The target is the type II secretion system protein GspE N-terminal domain-containing protein from Chromatiales.

Target sequence: MFQHTGMSVTPNKPLLAGLARTLAGAGLLNEERTYEAAQEAAKRKVPFVSFLVESKLISSSDIAWVASKEFGVPLLDINAFEFDPEITKMVAENLIKKHHGFPLFKRGNRLFIGVSDPTNLQALDEIKFHVGANTEAVLVEEDKLAKAIEKALDAADTSLSQLGNLCKSPRSDR

Starting nanobody, numbered sequentially along the chain: DVQLVESGGGLVQPGGSLRLSCAASESISGISFMAWYRQGPGEQRELVAVILSDGYTNYADSVKGRFTISRDNAKNMVYLLMSNLRPEDTAVYYCNRVLYGPWGQGTQVTVSS

The predicted pose of the binder on its target:
Amino acid sequence: MFQHTGMSVTPNKPLLAGLARTLAGAGLLNEERTYEAAQEAAKRKVPFVSFLVESKLISSSDIAWVASKEFGVPLLDINAFEFDPEITKMVAENLIKKHHGFPLFKRGNRLFIGVSDPTNLQALDEIKFHVGANTEAVLVEEDKLAKAIEKALDAADTSLSQLGNLCKSPRSDR
Amino acid sequence: DVQLVESGGGLVQPGGSLRLSCAASESISGISFMAWYRQGPGEQRELVAVILSDGYTNYADSVKGRFTISRDNAKNMVYLLMSNLRPEDTAVYYCNRVLYGPWGQGTQVTVSS
């Protein structure tokens, strides 16, 4: 049955893939806007999930719920979790920032990395090579992940500042 | 690189209205995501409204129903219409592309009786 000639005039828009397709398919944001967000995030060199949350296009909780369900990655409430500094130190701060992934805990030779995008497999592979342990993803809400990363980076700055102050301790008027 | 200049701030009574303007030095028709941010005394800068090139808008919960963002691509302008203003809306307001680093001077809005 030939309904119309629409097949030959279908808009030639790029197809969504990975997390973007999943989020659009769940109805959280329409396909065109999701595509534009993905392109803008790439232009800005920021993580796609970070862009969606910071621009208030999709909530952190909605992304995390849909991604956990569709990709079968367990969702962890990072605020209910106590970090072990020895585990946190296993991954260099530049890798944490570069890949937007935060080491959470280790079981045997398996290091669990908190991510907001479960399709970021390159992050897991690169961390594995640098740490020498197998890596697995655990899904974390983006807003909570971003705060955990920020705290880790700020703690390093504070430590260097405090060390510098000790070297200058004779000047108490500053 | 597009220069953005905010204006239209001022002193207003609670319940009052203001319209902020953002003038761009170049065409904004190719800029998909424009936003208004604000930074109150001692607070972090927060996004209050976003507008996409197709006219889609969204808002922070704290301003939803009271603020309206709009854009005029022909005039290279972005606007924020603020109504039913409250003292907690007191802040410096900034216009920017979403997640773009450089900030303008902003425009001060003070809501006080």
């Amino acid at each position: 049955m030939f309904q119309h000639t629409g097949m030959s005039v279908t808009p030639n828009k790029p197809l969504l893939a990975g997390l973007a397709r999943t989020l659009a398919g769940a109805g959280l944001l329409n396909e065109e806007r999701t595509y534009e967000a993905a392109q803008e995030a790439a232009k800005r060199k920021v993580p796609f999930v970070s862009f969606l949350v910071e621009s208030k296009l999709i909530s952190s909780s909605d992304i995390a719920w849909v991604a956990s369900k569709e990709f079968g990655v367990p969702l962890l409430d990072i605020n209910a979790f106590e970090f072990d500094p020895e585990i946190t130190k296993m991954v260099a701060e530049n890798l944490i920032k570069k890949h937007h992934g935060f080491p959470l805990f280790k079981r045997g030779n398996r290091l669990f990395i908190g991510v907001s995008d479960p399709t970021n497999l390159q992050a897991l592979d690169e961390i594995k090579f640098h740490v020498g342990a197998n890596t697995e993803a655990v899904l974390v809400e983006e807003d909570k992940l971003a705060k955990a990363i920020e705290k880790a980076l700020d703690a390093a700055d504070t430590s260097l500042s405090q060390l510098g102050n000790l070297c200058k301790s004779p000047r108490s008027d500053r | 690189d597009v220069q953005l200049v905010e204006s239209g701030g001022g002193l207003v009574q609670p319940g009052g209205s203001l319209r902020l303007s953002c003038a761009a030095s170049e065409s904004i028709s190719g800029i998909s995501f424009m936003a208004w941010y604000r930074q109150g005394p001692g607070e972090q800068r927060e996004l209050v409204a976003v507008i996409l090139s197709d006219g889609y808008t969204n808002y922070a919960d704290s301003v939803k129903g009271r603020f309206t963002i709009s854009r005029d691509n022909a005039k290279n302008m972005v606007y924020l219409l603020m109504s039913n203003l409250r003292p907690e809306d007191t802040a410096v307001y900034y216009c920017n592309r979403v997640l773009y680093g450089p900030w303008g001077q902003g425009t001060q809005v003070t809501v006080s009786s």

Every structure and outcome here comes from computation, not from measured binding.

What does L52G, in the nanobody's CDR2, do to the starting design?

Result: Predicted affinity falls sharply. Binder L52 rests against target R33 and L57, and with glycine there, the variant has no reliable binding pose. Removing the side chain probably leaves a hollow in the interface. The starting design remains the template, the best design so far, on which each variant is built.

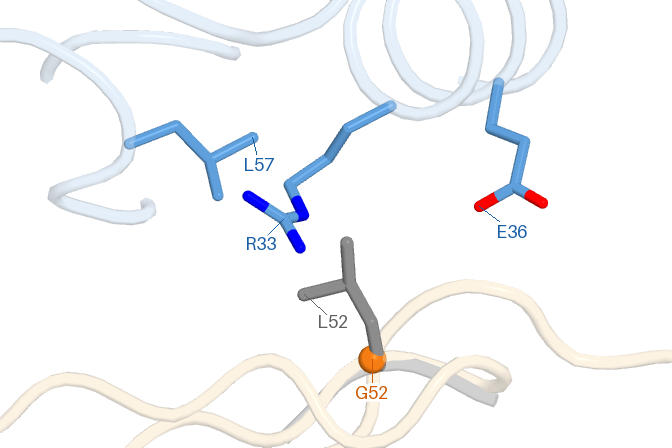
L52G beside target R33, E36 and L57, with the old side chain in gray, the new one in orange and target residues in blue. These views use one predicted model apiece and draw its polar contacts as dashes; the text counts only contacts that most of the models share.

How does Y59W, a swap to a larger aromatic ring in CDR2, fare?

Result: The swap is predicted to boost binding. Binder Y59 only grazes target K56, and W59 has no consistent contact with the target, so the contacts do not explain the gain. This variant becomes the template.

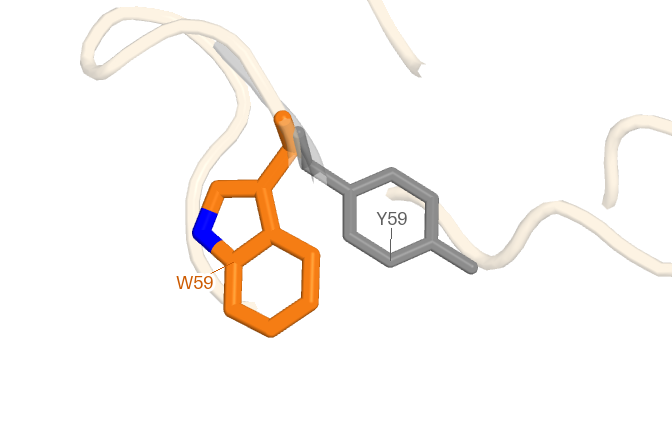
The Y59W swap, with no target residue near enough to draw.

What about N58I, which makes the neighboring CDR2 position hydrophobic?

Result: It is predicted to diminish binding greatly. Binder N58 forms a hydrogen bond to the backbone of target K56, whereas the isoleucine variant cannot be placed with confidence. A hydrocarbon side chain cannot satisfy a polar backbone group, which may account for the loss. The template keeps N58.

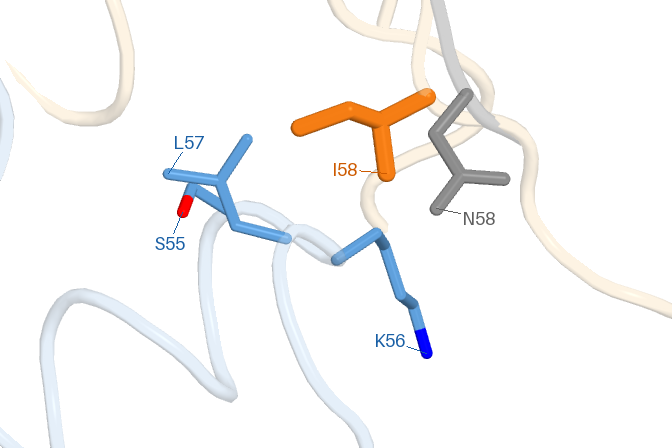
N58I overlaid on the template's pose, near target S55, K56 and L57.

What happens with N58S/L99Y, pairing a smaller polar residue in CDR2 with an aromatic one in CDR3?

Result: Predicted affinity rises. Binder S58 keeps the hydrogen bond to the backbone of target K56 and also nestles against that residue. Where binder L99 touches target F51 and E54, Y99 reaches R44, V46 and S50 as well. Elsewhere, binder L52 loses contact with target L57, and binder V98 with target S55.

Tyrosine's broad ring and polar tip plausibly suit this mix of greasy and polar residues, but neither swap is tested alone, so the credit belongs to the pair. Both enter the template alongside W59.

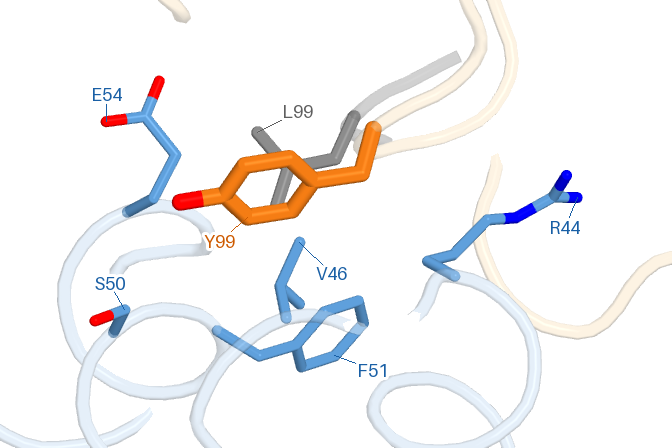
L99Y among target R44, V46, S50, F51 and E54.

How does the design respond to S58Q, a longer polar side chain in CDR2?

Result: There is a steep fall in predicted affinity. Binder S58 sits against target K56 and bonds to its backbone, while glutamine yields no dependable pose. Glutamine can form hydrogen bonds too, so length is the likely problem: serine and asparagine both fit here, and both are shorter. S58 stays.

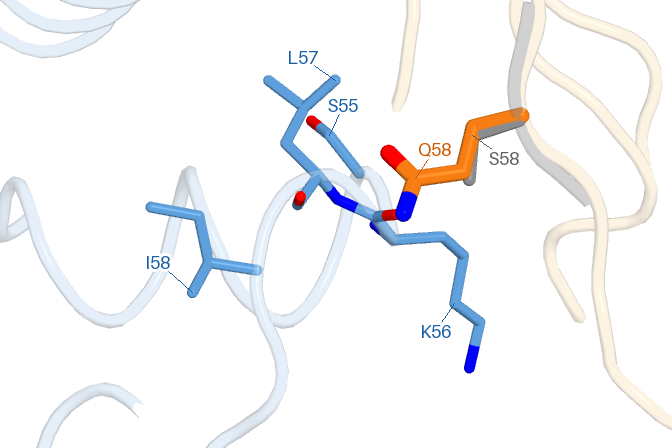
S58Q superimposed on the template's pose, with target S55, K56, L57 and I58.

What is the effect of Y56S, which keeps a hydroxyl in CDR2 without the ring?

Result: This swap is predicted to diminish binding severely. Binder Y56 lies against target L29, R33 and L57, and with serine the binding mode becomes uncertain. The ring presumably covers the leucines and the arginine's hydrocarbon stem in a way that serine cannot. The template is unchanged.

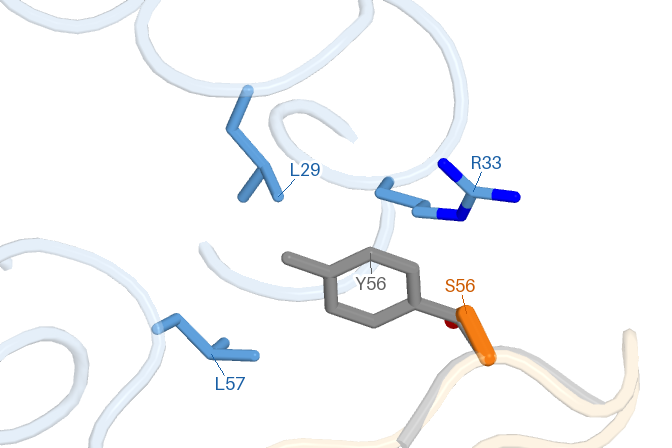
Y56S placed on the template's pose, next to target L29, R33 and L57.

Over in CDR3, what does Y99G do?

Result: Predicted affinity falls far below the template's. Binder Y99 spreads across target R44, V46, S50, F51 and E54, but no convincing complex emerges with glycine. Both leucine and tyrosine supply bulk at this site, whereas glycine offers none and may also loosen the loop. Y99 is retained.

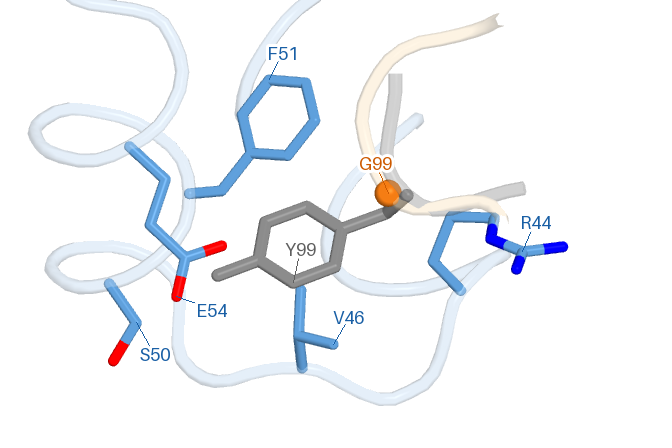
Y99G with target R44, V46, S50, F51 and E54.

What comes of S32G/V50G, placing glycines in CDR1 and CDR2?

Result: Together they are predicted to diminish binding sharply. Binder S32 only brushes target E36, and binder V50 is just as marginal against target S55, yet the variant lacks a trustworthy pose. Such light contacts do not explain so large a loss. Either glycine might disturb the shape of the nanobody's binding face, and neither is kept.

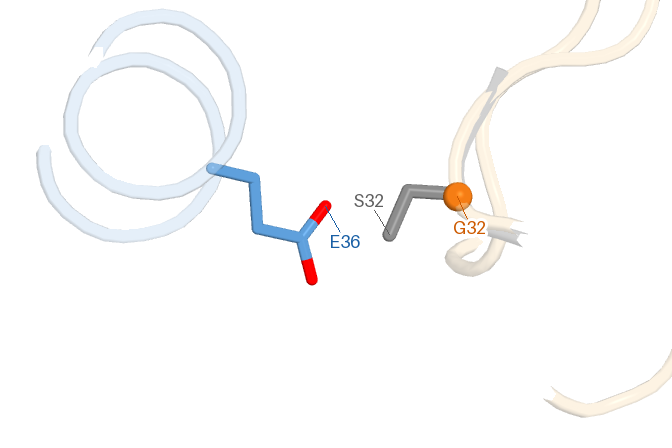
S32G overlaid on the template's pose, beside target E36.

How does F33I/Y99N, exchanging aromatic residues in CDR1 and CDR3, turn out?

Result: The pair brings a large fall in predicted affinity. In the template, binder F33 presses against target E36, A37, E40 and F51, while binder Y99 covers the patch around target F51 and E54. The variant's position on the target is unresolved. Losing either flat ring could be responsible, and both swaps are dropped.

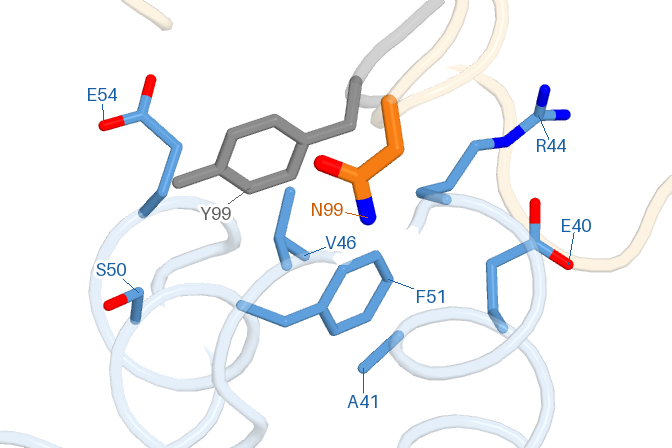
Y99N on the template's pose, with target residues including R44, V46, F51 and E54.

What if Y56R puts a positive charge in CDR2?

Result: Predicted affinity falls steeply. The contacts of binder Y56 with target L29, R33 and L57 give way to an uncertain pose. Arginine is large, but it probably matches the leucines poorly and may repel target R33. Taken with Y56S, this suggests that the site prefers an uncharged ring, and the template keeps its tyrosine.

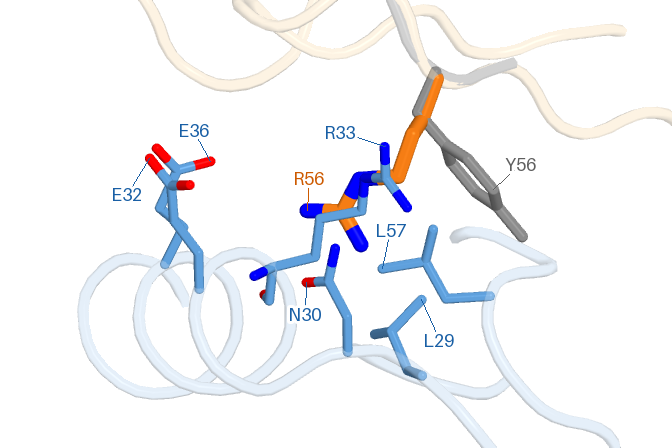
Y56R on the template's pose, near target L29, N30, E32, R33, E36 and L57.

Where does F33N/D54T, with neutral polar residues in CDR1 and CDR2, lead?

Result: The combination is predicted to diminish binding heavily. It removes both the binder's F33 ring from the surface around target A37 and F51, and the charge that lets binder D54 form a salt bridge with target R33. No reliable arrangement takes their place. Either loss may be enough, and the template stands.

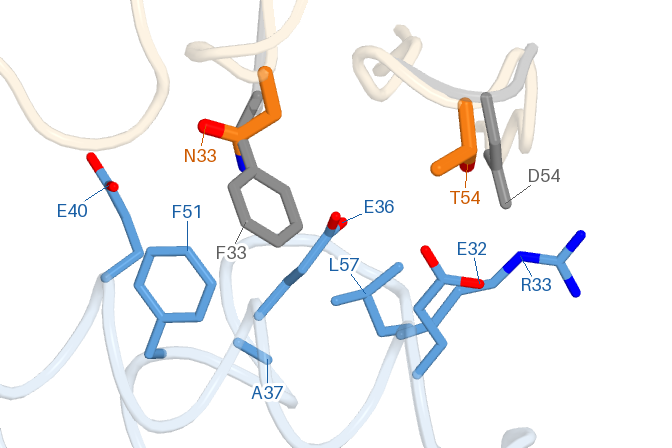
F33N/D54T on the template's pose, with target residues including R33, E36, A37, E40 and F51.

What does the single CDR1 swap F33S do?

Result: Predicted affinity again falls a long way. Binder F33 meets target E36, A37, E40 and F51, all in helices, and the serine variant has no well-defined pose. With nothing else changed, this shows that position 33 matters in its own right, probably because a small polar group cannot fill the ring's space. F33 stays.

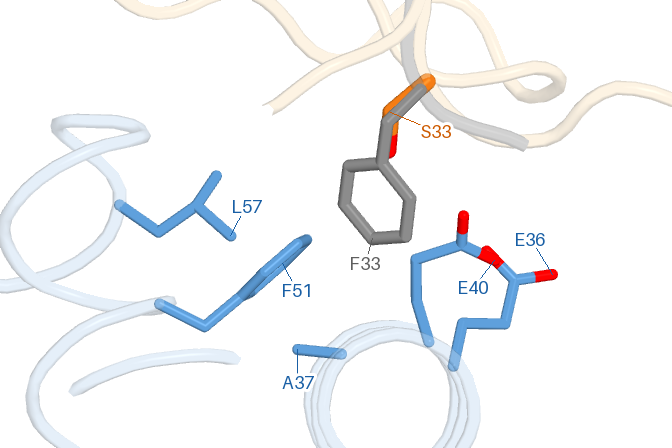
F33S superimposed on the template's pose, with target E36, A37, E40, F51 and L57.

And F33W/L52I, which keeps an aromatic residue in CDR1 and an aliphatic one in CDR2?

Result: These swaps are predicted to diminish binding greatly. Binder F33 fits against the patch around target A37 and F51, and binder L52 leans on target R33, but their replacements cannot be confidently positioned. Tryptophan may be too bulky, or isoleucine may branch too near the backbone. The pair cannot separate these ideas, and neither swap is carried forward.

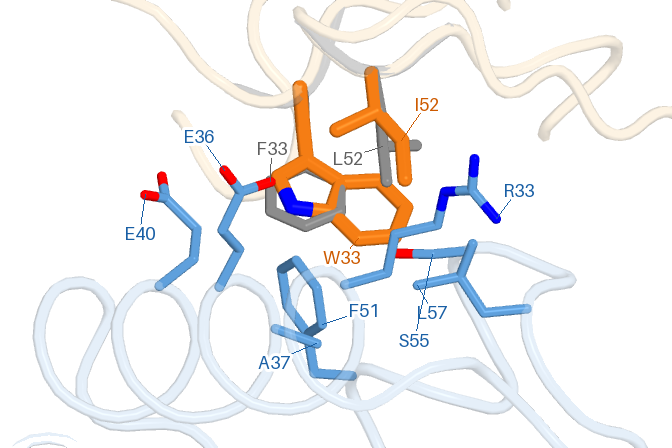
F33W/L52I on the template's pose, with target residues including R33, A37, F51 and L57.

What happens when S58Q/Y99N puts amide side chains in CDR2 and CDR3?

Result: Predicted affinity falls markedly. The template's hold on target K56 through binder S58, and on the patch around target F51 through binder Y99, has no dependable counterpart in the variant. Since S58Q alone already causes a large loss, this says little about Y99N itself. The template does not change.

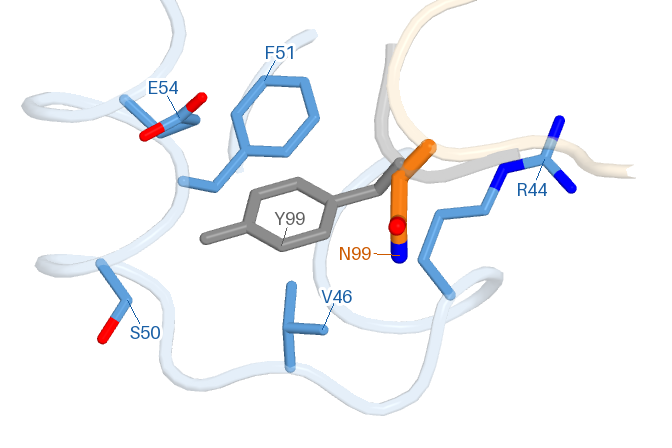
Y99N overlaid on the template's pose, among target R44, V46, S50, F51 and E54.

How does D54E, the same charge on a longer CDR2 side chain, compare?

Result: It is predicted to diminish binding by a wide margin. Binder D54 forms a salt bridge with target R33, and although glutamate could do so in principle, no credible pose results. The likely lesson is that reach and geometry matter here as well as charge. D54 is kept.

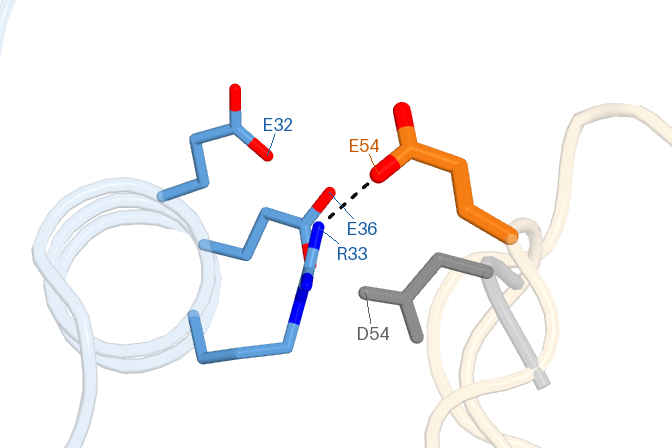
D54E beside target E32, R33 and E36.

What about Y56R/Y99R, with arginines in both CDR2 and CDR3?

Result: A large fall in predicted affinity follows. Binder Y56 lies against target R33 and nearby leucines, and binder Y99 against a patch that includes target R44, so each swap could bring positive charges together. That remains an inference, as the variant's pose is uncertain. Y56R is very costly alone, leaving the share of Y99R unknown, and neither is adopted.

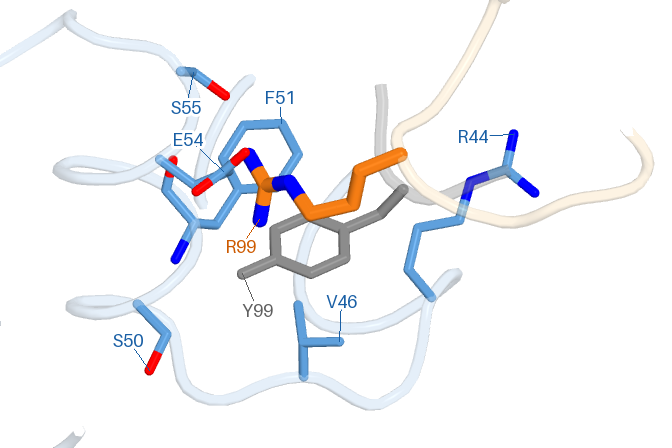
Y99R placed on the template's pose, with target R44, V46, S50, F51, E54 and S55.

What does S53K/G101E do, adding a positive charge to CDR2 and a negative one to CDR3?

Result: The pair is predicted to boost binding. Binder S53 hardly reaches target E36, whereas the longer K53 forms a salt bridge with it. Neither G101 nor E101 of the binder makes a lasting target contact.

Other binder contacts shift too: S32 gains a hydrogen bond to target E36, V98 regains contact with target S55, and Y99 adds a backbone hydrogen bond to target R44. Binder R97 is no longer close to the like charge of target R44. The salt bridge is an appealing explanation, but an indirect effect of E101 cannot be excluded. Both swaps join the template.

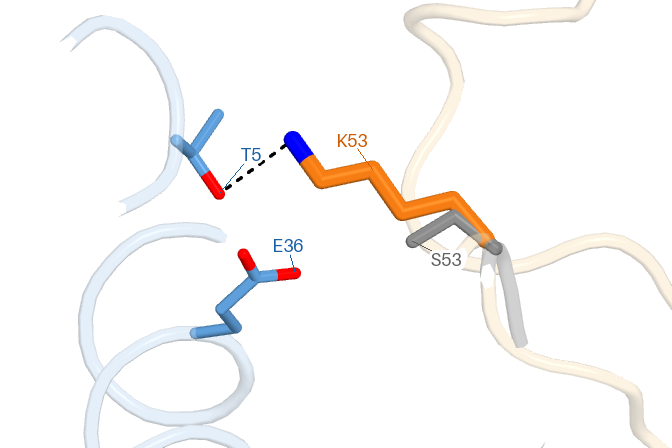
S53K with target T5 and E36.

That variant is the best design overall. It carries S53K/N58S/Y59W/L99Y/G101E, and its predicted affinity is far above that of the starting nanobody.

Final sequence: DVQLVESGGGLVQPGGSLRLSCAASESISGISFMAWYRQGPGEQRELVAVILKDGYTSWADSVKGRFTISRDNAKNMVYLLMSNLRPEDTAVYYCNRVYYEPWGQGTQVTVSS

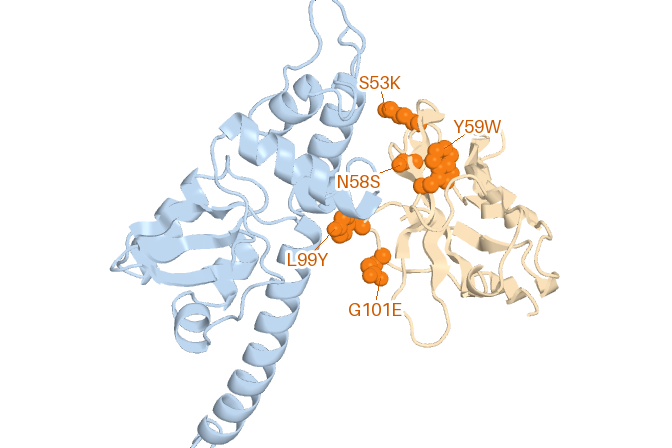
The whole final complex, with the target in pale blue, the binder in pale orange and side chains that differ from the start as orange spheres.

Against this target, the predictions favor a binder built around aromatic side chains. Phenylalanine at 33 covers the helical surface around target A37 and F51, tyrosine at 56 lies over target L29, R33 and L57, and tyrosine at 99 spans target R44, V46, F51 and E54. Binder L47, L52, V98 and Y100 supply the surrounding packing, with Y100 also hydrogen bonding to target E40.

Around that core, the predictions favor polar residues of a particular reach: aspartate at 54 for target R33, and a short hydrogen-bonding residue, serine or asparagine, at 58 for the backbone of target K56. Lysine at 53 pairs with target E36, though its benefit is seen only together with binder E101. Tryptophan at 59 is favored without a clear contact to explain it.

The swaps to avoid are those that shrink the aromatic residues, strip position 52 to glycine, put arginine at 56, lengthen the acid at 54, or make 58 long or hydrophobic. The modelled interface appears sensitive to size and shape even when a side chain's chemistry is preserved.